Maturing an Antibody Fv against a STAS Domain-Containing Protein

The target is a STAS domain-containing protein from Sporomusaceae.

Target sequence: MSILVKSDFEQVHINIGGDVCQEHIEFLKNKMLDHLQYGYRRIVLNLNAVGSCHAHALAMLSYVQYRMLTCDGELIIEDEQGIMEELVQA

Starting antibody Fv, with heavy and light chains each numbered sequentially: VH: EVKLEESGGGLVQPGGSMKLSCVASGFSLSYAVMNWVRQSPEKGLDWVAEIANEEDGYVTHYAESVKGRFTISRDDSKNSVYLQMNNLRPEDTGIYYCTPGFLMASYWGQGTLVTVSA VL: DVVMTQTPLSLPVSLGDQASISCRSSQSLLHSKGNIYLHWFLQKPGQSPKLLIYKVSNRFSGVPERFSGSGSGTDFTLKISRVEAEDLGVYFCSQELPRRLTFGGGTKLEIK

The predicted pose of the binder on its target:
Amino acid sequence: MSILVKSDFEQVHINIGGDVCQEHIEFLKNKMLDHLQYGYRRIVLNLNAVGSCHAHALAMLSYVQYRMLTCDGELIIEDEQGIMEELVQA
Amino acid sequence: EVKLEESGGGLVQPGGSMKLSCVASGFSLSYAVMNWVRQSPEKGLDWVAEIANEEDGYVTHYAESVKGRFTISRDDSKNSVYLQMNNLRPEDTGIYYCTPGFLMASYWGQGTLVTVSA
Amino acid sequence: DVVMTQTPLSLPVSLGDQASISCRSSQSLLHSKGNIYLHWFLQKPGQSPKLLIYKVSNRFSGVPERFSGSGSGTDFTLKISRVEAEDLGVYFCSQELPRRLTFGGGTKLEIK
Repeated sequence: MSILVKSDFEQVHINIGGDVCQEHIEFLKNKMLDHLQYGYRRIVLNLNAVGSCHAHALAMLSYVQYRMLTCDGELIIEDEQGIMEELVQA
Repeated sequence: EVKLEESGGGLVQPGGSMKLSCVASGFSLSYAVMNWVRQSPEKGLDWVAEIANEEDGYVTHYAESVKGRFTISRDDSKNSVYLQMNNLRPEDTGIYYCTPGFLMASYWGQGTLVTVSA
Repeated sequence: DVVMTQTPLSLPVSLGDQASISCRSSQSLLHSKGNIYLHWFLQKPGQSPKLLIYKVSNRFSGVPERFSGSGSGTDFTLKISRVEAEDLGVYFCSQELPRRLTFGGGTKLEIK
């Protein structure tokens, strides 16, 4: 798994490449929640370069979305390949 | 395979009690915020209760119609969510589902039927 | 809590007809970032609800193109361009934002 984080005053862009395995889930959760705690209210998660994604990622991302929404923020998932939809069907 | 399996329903008299269980498989419940939703012919789909995960302090919320009578709980080591229902009323009759919602809104179990009738 | 109102409650059709189902919320579902968490489900007799459309207009995987969703603010519409026998059942809208998952009362799509 590769990760590139770029932030400005308004939002954080997190670009993920390769495979998201089970051992990566906690790290990704904490990375996003740390940005929320720091004060960011908009996180753009780009999955367009992800080859495969562990099923626990859905529950983790759903929780991060919940946390963002309760803080009047938002998690935006960019997923042109439909990786999240493939997980739902798996 | 992601799966949600509700159980514990049955026939109960008004004023009675019942405990529902929901077991998740294929994903770790420890990340999820979980809900109970019920369905009846009279009310359709009706949100009942919500329980947050450990990271968010296990905070619970209840629909006004069940507050004080129902208690949602979870045991992450068993990948399970529970609904303790006390002082049951005929209007609590319905099929009960557990659901994570949001990105997992497509996952529904078979539900468990609760019938409250004299 | 956000109240979701569906109309009609019953929609009799002939196969091949276009069908249109309305869902209205008691307050705007527009989040400050422009997203709207309004979903549509189909429930066939004896089955659990199945997701059709998420976030207003996105078809879930495997859902035929004859299904489309639209709307914004408080008014949302599900359309079926040519009803097939497998489309019969009860349609629900739901919302997840503002907080508390709430549902519309359902629309039964049935044969005339």

No laboratory measurement of affinity supports what follows: the structures and the binding outcomes are all computed predictions.

1. Trial 1 joins heavy S28D with light E96Q. Heavy S28, in CDR-H1, packs against target H56 and hydrogen-bonds to it through its backbone. Light E96, in CDR-L3, has no steady contact with the target. The double mutant ranks far higher, so both mutations enter the parent sequence. D28 still packs on H56 but gives up the backbone hydrogen bond, and Q96 remains without contact. An acid may suit a histidine that carries some positive charge, though the pair was never separated.

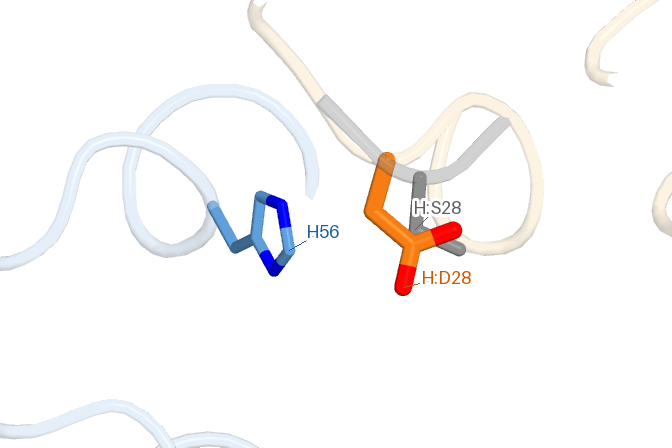
Heavy S28D beside target H56, with the old side chain in gray, the new one in orange and the target in blue. These views use one predicted model apiece and draw its polar contacts as dashes; the text counts only contacts that most of the models share.

2. Trial 2 is heavy A52L/A105I. These small residues, in CDR-H2 and CDR-H3, both lack steady target contacts. With the two changes the modelled interaction gets stronger, and both are carried forward. I105 now packs on target V88, while L52 only grazes Y66. The likely gain is hydrophobic: isoleucine offers V88 more apolar surface than alanine can.

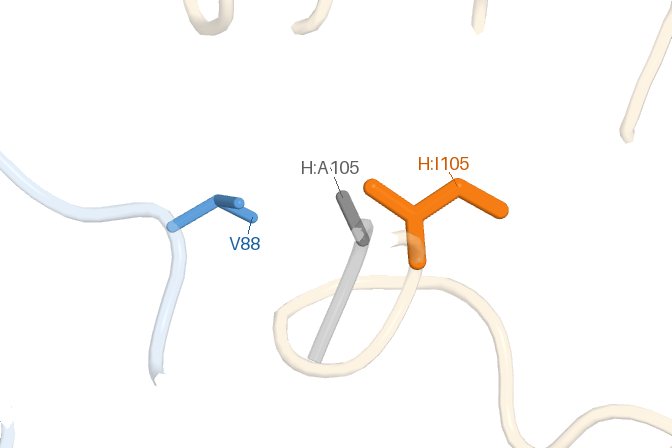
Heavy A105I and target V88.

3. Trial 3 pairs heavy E55G with light S32K. Heavy E55, in CDR-H2, forms a salt bridge with target K29 and packs on L33 and Y63. Light S32, in CDR-L1, just reaches D72. This variant ranks far lower, and the parent sequence stands. G55 keeps only a slight touch on Y63, whereas light K32 gains packing on D72. Glycine has no charged side chain to answer K29, which probably contributes to the loss.

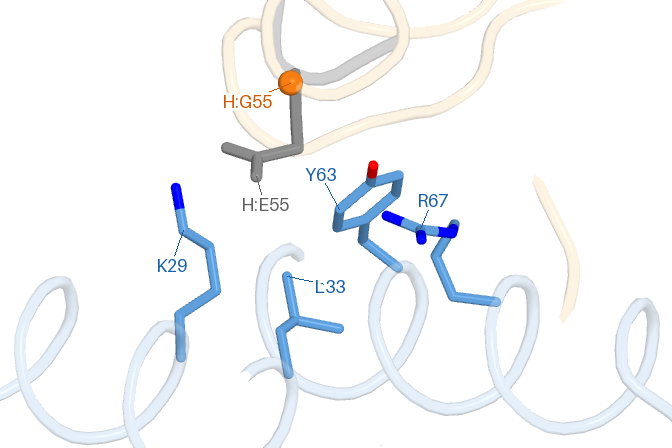
Heavy E55G, with target residues K29, L33, Y63 and R67.

4. Trial 4 combines heavy Y31W/D56G/L103I/I105F. In the parent sequence, Y31 packs on target I25, K29, A59 and M60 and hydrogen-bonds to E26. D56 packs on and hydrogen-bonds to Y63. L103 packs on S62 and Q65, with backbone hydrogen bonds to S62 and V88, and I105 packs on V88. The modelled interaction gets much weaker, and none of the four is kept. The whole binder shifts: W31 moves to L58, A59 and V88, G56 grazes Y63, I103 loses steady contact, and F105 spreads over M84, E85 and V88. The added bulk of tryptophan and phenylalanine may help cause the shift, but the four changes cannot be told apart.

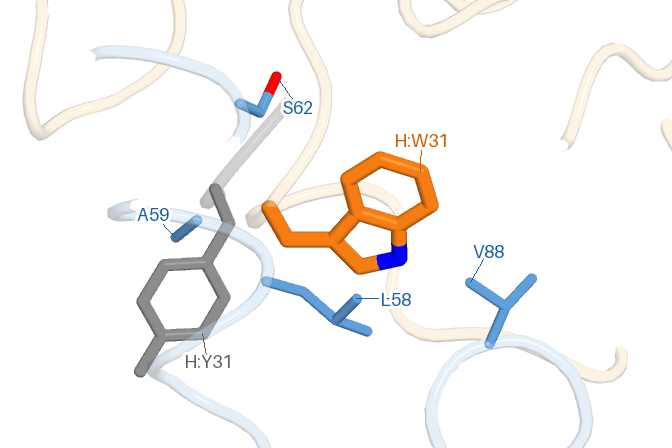
Heavy Y31W, with the old binder laid onto the new placement, near target L58, A59, S62 and V88.

5. Trial 5 tests heavy L103V with light K33E. L103 has the contacts just described, and light K33, in CDR-L1, packs on target G73 and E74. The result ranks lower, so the parent sequence is unchanged. V103 packs on L61, S62, Q65 and L87 but loses its backbone hydrogen bonds to S62 and V88. Light E33 turns to R42 and forms a salt bridge there. One inference is that this new bridge does not repay the hydrogen bonds lost at position 103.

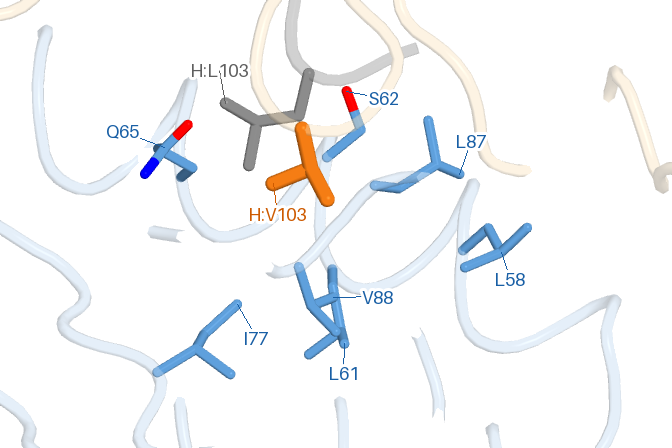
Heavy L103V among target residues L58, L61, S62, Q65, I77, L87 and V88.

6. Trial 6 brings together heavy D28F/L29F/E55D and light K33N. D28 packs on target H56, L29 has no steady contact, E55 bridges to K29 and packs on L33 and Y63, and light K33 lies against G73 and E74. Predicted binding falls sharply, and the parent sequence is retained. F28 still packs on H56 and F29 still touches nothing steadily. D55 keeps K29 and Y63 but loses L33, as might be expected of a shorter acid. Light N33 holds only E74, and heavy I105 loses V88. No single change can be blamed.

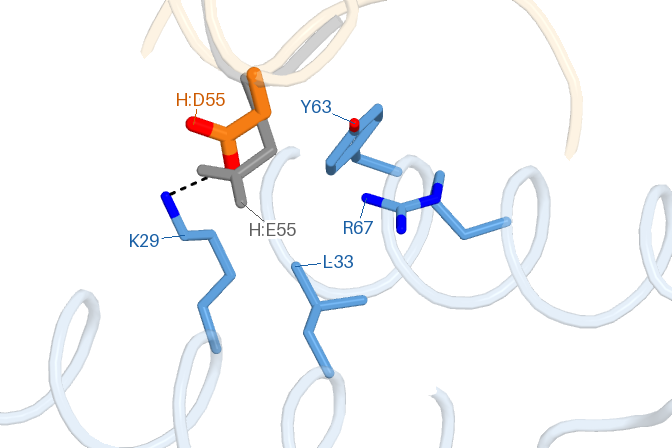
Heavy E55D, with target residues K29, L33, Y63 and R67.

7. Trial 7 is heavy Y31E/M104D. Y31 packs on target I25, K29, A59 and M60 and hydrogen-bonds to E26, while M104, in CDR-H3, packs on L58 and A59. The pair ranks far lower and is dropped. The model no longer places the binder with confidence, so no new contacts can be read. Both changes add negative charge, one near E26 and the other against apolar residues, and either could be harmful.

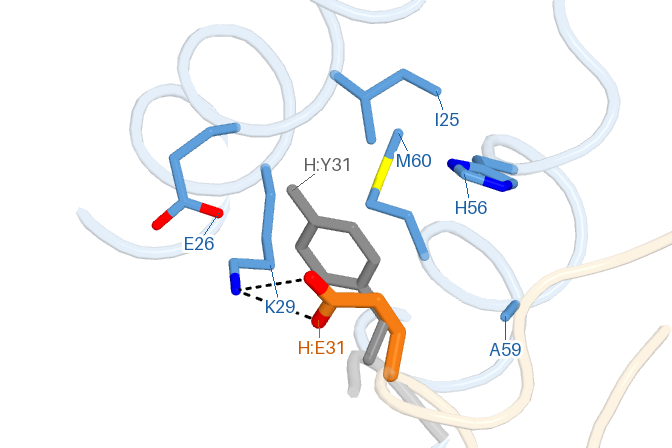
Heavy Y31E, with target residues I25, E26, K29, H56, A59 and M60.

8. Trial 8 makes four changes, heavy D28M/E55Y/I105A and light H31N. D28 packs on target H56, E55 bridges to K29, and I105 packs on V88. Light H31 packs on L69 and D72, and its side chain hydrogen-bonds to the backbone of L69. The modelled interaction gets weaker, leaving the parent sequence in place. M28 stays on H56. Y55 exchanges the salt bridge for a hydrogen bond to E26, still packing on K29 and Y63. A105 and light N31 merely graze V88 and L69. Smaller side chains at those two positions probably cover less of the target, although the shares of the loss are unknown.

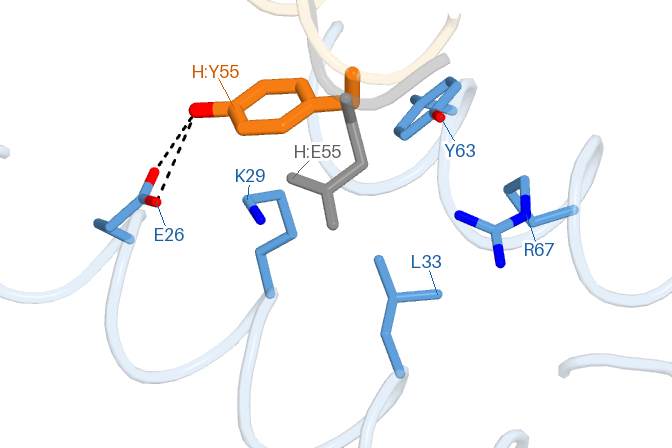
Heavy E55Y, with target residues E26, K29, L33, Y63 and R67.

9. Trial 9 is heavy F27Y/F102A. F27, in CDR-H1, packs on target A59, and F102, in CDR-H3, packs on Q65, Y66 and L69. This pair ranks far lower, and neither change is kept. Y27 holds its place on A59, but A102 reaches only S62, and L103 loses its backbone hydrogen bonds. Alanine lacks the aromatic ring that covered Y66 and L69, a plausible source of much of the damage.

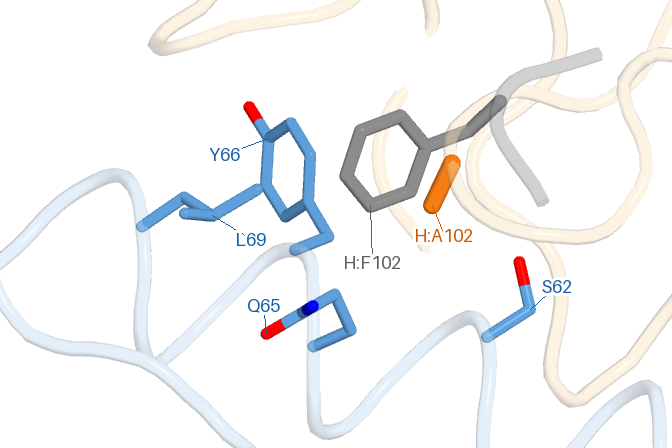
Heavy F102A, with target residues S62, Q65, Y66 and L69.

10. Trial 10 changes heavy F27S/V33K/E50V/M104W. F27 packs on target A59, V33 on Y63 and Y66, and M104 on L58 and A59; E50 has no steady contact in this parent sequence. Predicted binding drops steeply, and all four are discarded. The binder again lacks a trustworthy placement, so its contacts stay unknown. Putting polar serine and charged lysine where apolar side chains had packed may be part of the cause.

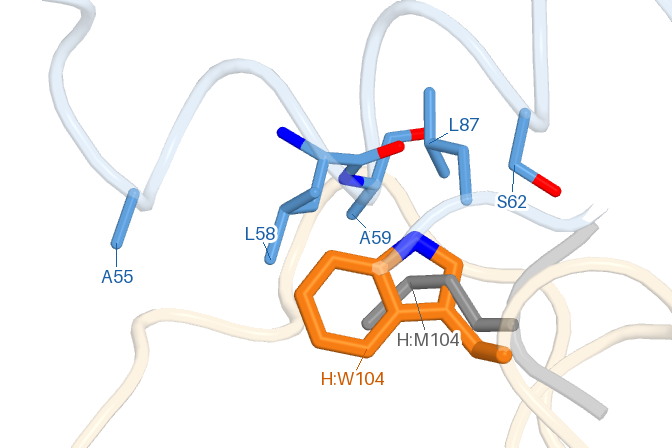
Heavy M104W, laid onto the parent's placement, near target A55, L58, A59, S62 and L87.

11. Trial 11 takes in heavy S30G/S106N and light K33N/L101W. Heavy S30 and light L101 make no steady contact, heavy S106 only skims target E86, and light K33 packs on G73 and E74. The combination ranks higher, and all four mutations join the parent sequence. Light N33 packs on G73, and its side chain hydrogen-bonds to that residue's backbone. The other three new residues touch nothing steadily, yet heavy E50 now hydrogen-bonds to Y66 and L52 packs on it. Asparagine's polar side chain suits an exposed loop backbone, but the credit remains shared.

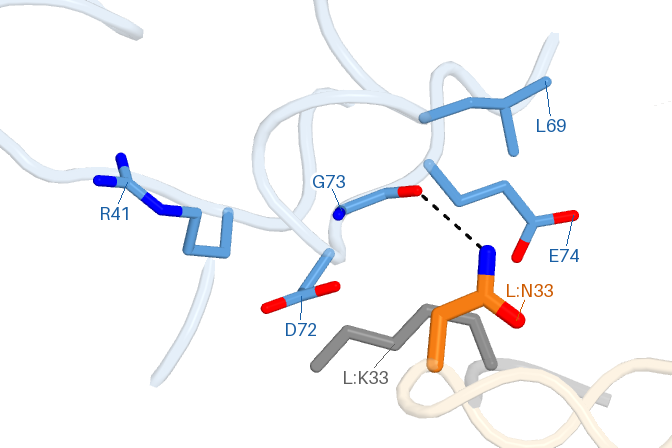
Light K33N, with target residues R41, L69, D72, G73 and E74.

12. Trial 12 unites heavy N53S with light S61R. N53, in CDR-H2, packs on target Y63, and light S61, in CDR-L2, lightly touches E85. The modelled interaction gets much weaker, and the parent sequence stays. S53 still packs on Y63, and light R61 gains a salt bridge with E85. Elsewhere, heavy V33 loses Y63 and E50 loses Y66. The contacts do not show why these losses follow, only that an added salt bridge does not guarantee a better rank.

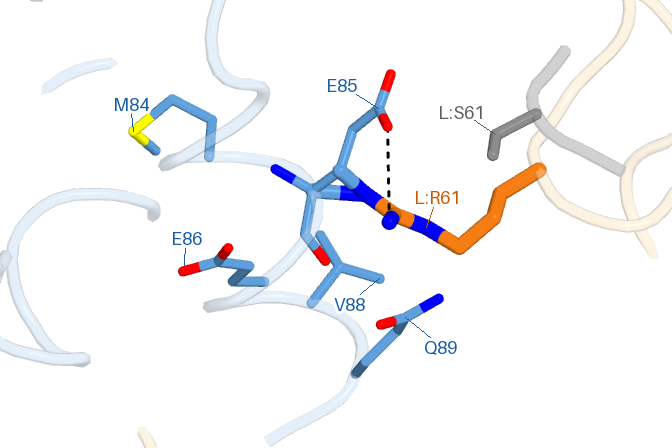
Light S61R, with target residues M84, E85, E86, V88 and Q89.

13. Trial 13 is heavy E50N/N53F/L103M/M104D. E50 packs on and hydrogen-bonds to target Y66, and N53 packs on Y63. L103 packs on L61, S62 and Q65 with a backbone hydrogen bond to S62, and M104 packs on L58 and A59. The variant ranks far lower and is not kept. No reliable placement emerges. D104 would set a charge against apolar L58 and A59, a likely but unisolated problem.

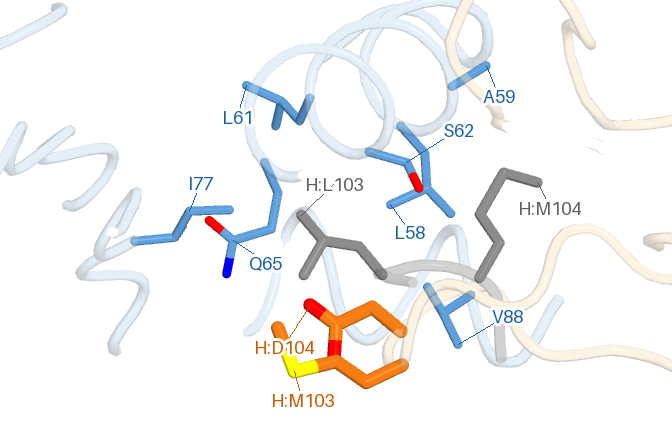
Heavy L103M and M104D, laid onto the parent's placement, near target L58, A59, L61, S62, Q65, I77 and V88.

14. Trial 14 couples heavy G101D with light R99G. G101 hydrogen-bonds to target S62 through its backbone, and light R99, in CDR-L3, brushes Y66. Predicted binding is far weaker, so the parent sequence remains. D101 keeps the backbone hydrogen bond and light G99 has no steady contact, but heavy E50 loses Y66 and light N33 loses its packing on G73. The contacts do not settle which change is responsible.

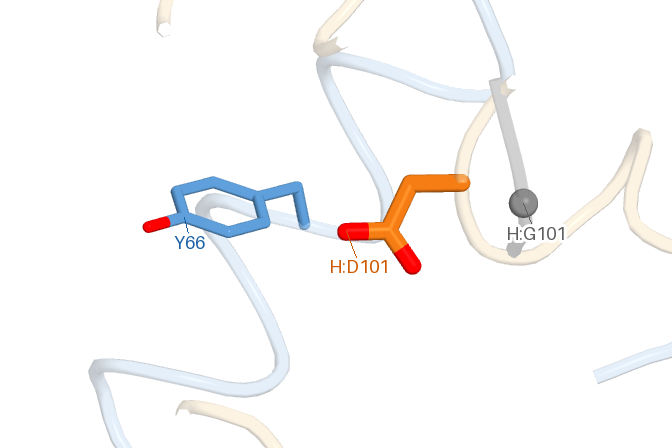
Heavy G101D, with target residue Y66.

15. Trial 15 is heavy D28Y/L52Y. D28 packs on target H56 and L52 on Y66. The double mutant ranks far lower, and the parent sequence holds. Y28 still packs on H56, and Y52 even adds a hydrogen bond to Y66. Meanwhile G101 loses its backbone hydrogen bond to S62, and L103 its packing on L61. Losing the acid beside H56 may matter, but L52Y changed at the same time.

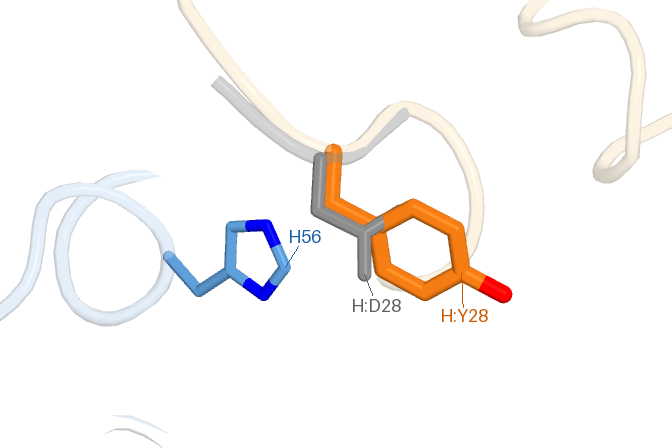
Heavy D28Y, with target residue H56.

The best design is the one from trial 11, predicted to bind far better than the start. It carries heavy S28D/S30G/A52L/A105I/S106N and light K33N/E96Q/L101W.

Best design: VH: EVKLEESGGGLVQPGGSMKLSCVASGFDLGYAVMNWVRQSPEKGLDWVAEILNEEDGYVTHYAESVKGRFTISRDDSKNSVYLQMNNLRPEDTGIYYCTPGFLMINYWGQGTLVTVSA VL: DVVMTQTPLSLPVSLGDQASISCRSSQSLLHSNGNIYLHWFLQKPGQSPKLLIYKVSNRFSGVPERFSGSGSGTDFTLKISRVEAEDLGVYFCSQQLPRRWTFGGGTKLEIK

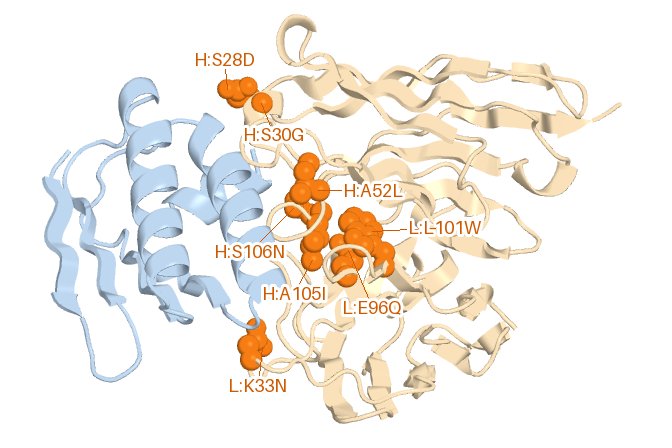
The whole complex, with the target in pale blue, the binder in pale orange and the side chains that differ from the start as orange spheres.

What this target wants from a binder

The predictions favor a heavy chain that covers the target's helices with apolar and aromatic side chains. Y31 spans I25 to M60, V33 faces Y63 and Y66, F102 covers Y66 and L69, L103 sits by L61 and S62, and M104 rests on L58 and A59. Every replacement tried at these positions ranks lower, though always alongside other changes. At 105, isoleucine belongs to a better design, while phenylalanine and alanine appear only in worse ones.

Charge is favored in particular places. Heavy E55 answers K29, and glycine, aspartate and tyrosine there all accompany losses. Heavy D28 suits H56 better than the phenylalanine, methionine or tyrosine variants, again with other changes present. On the light chain, H31 and N33 reach the loop around D72 and G73, where polar side chains fit; N33 appears in one worse and one better design.

The predictions advise against acids at heavy 31 and 104, and against giving up established packing for a new salt bridge at the edge.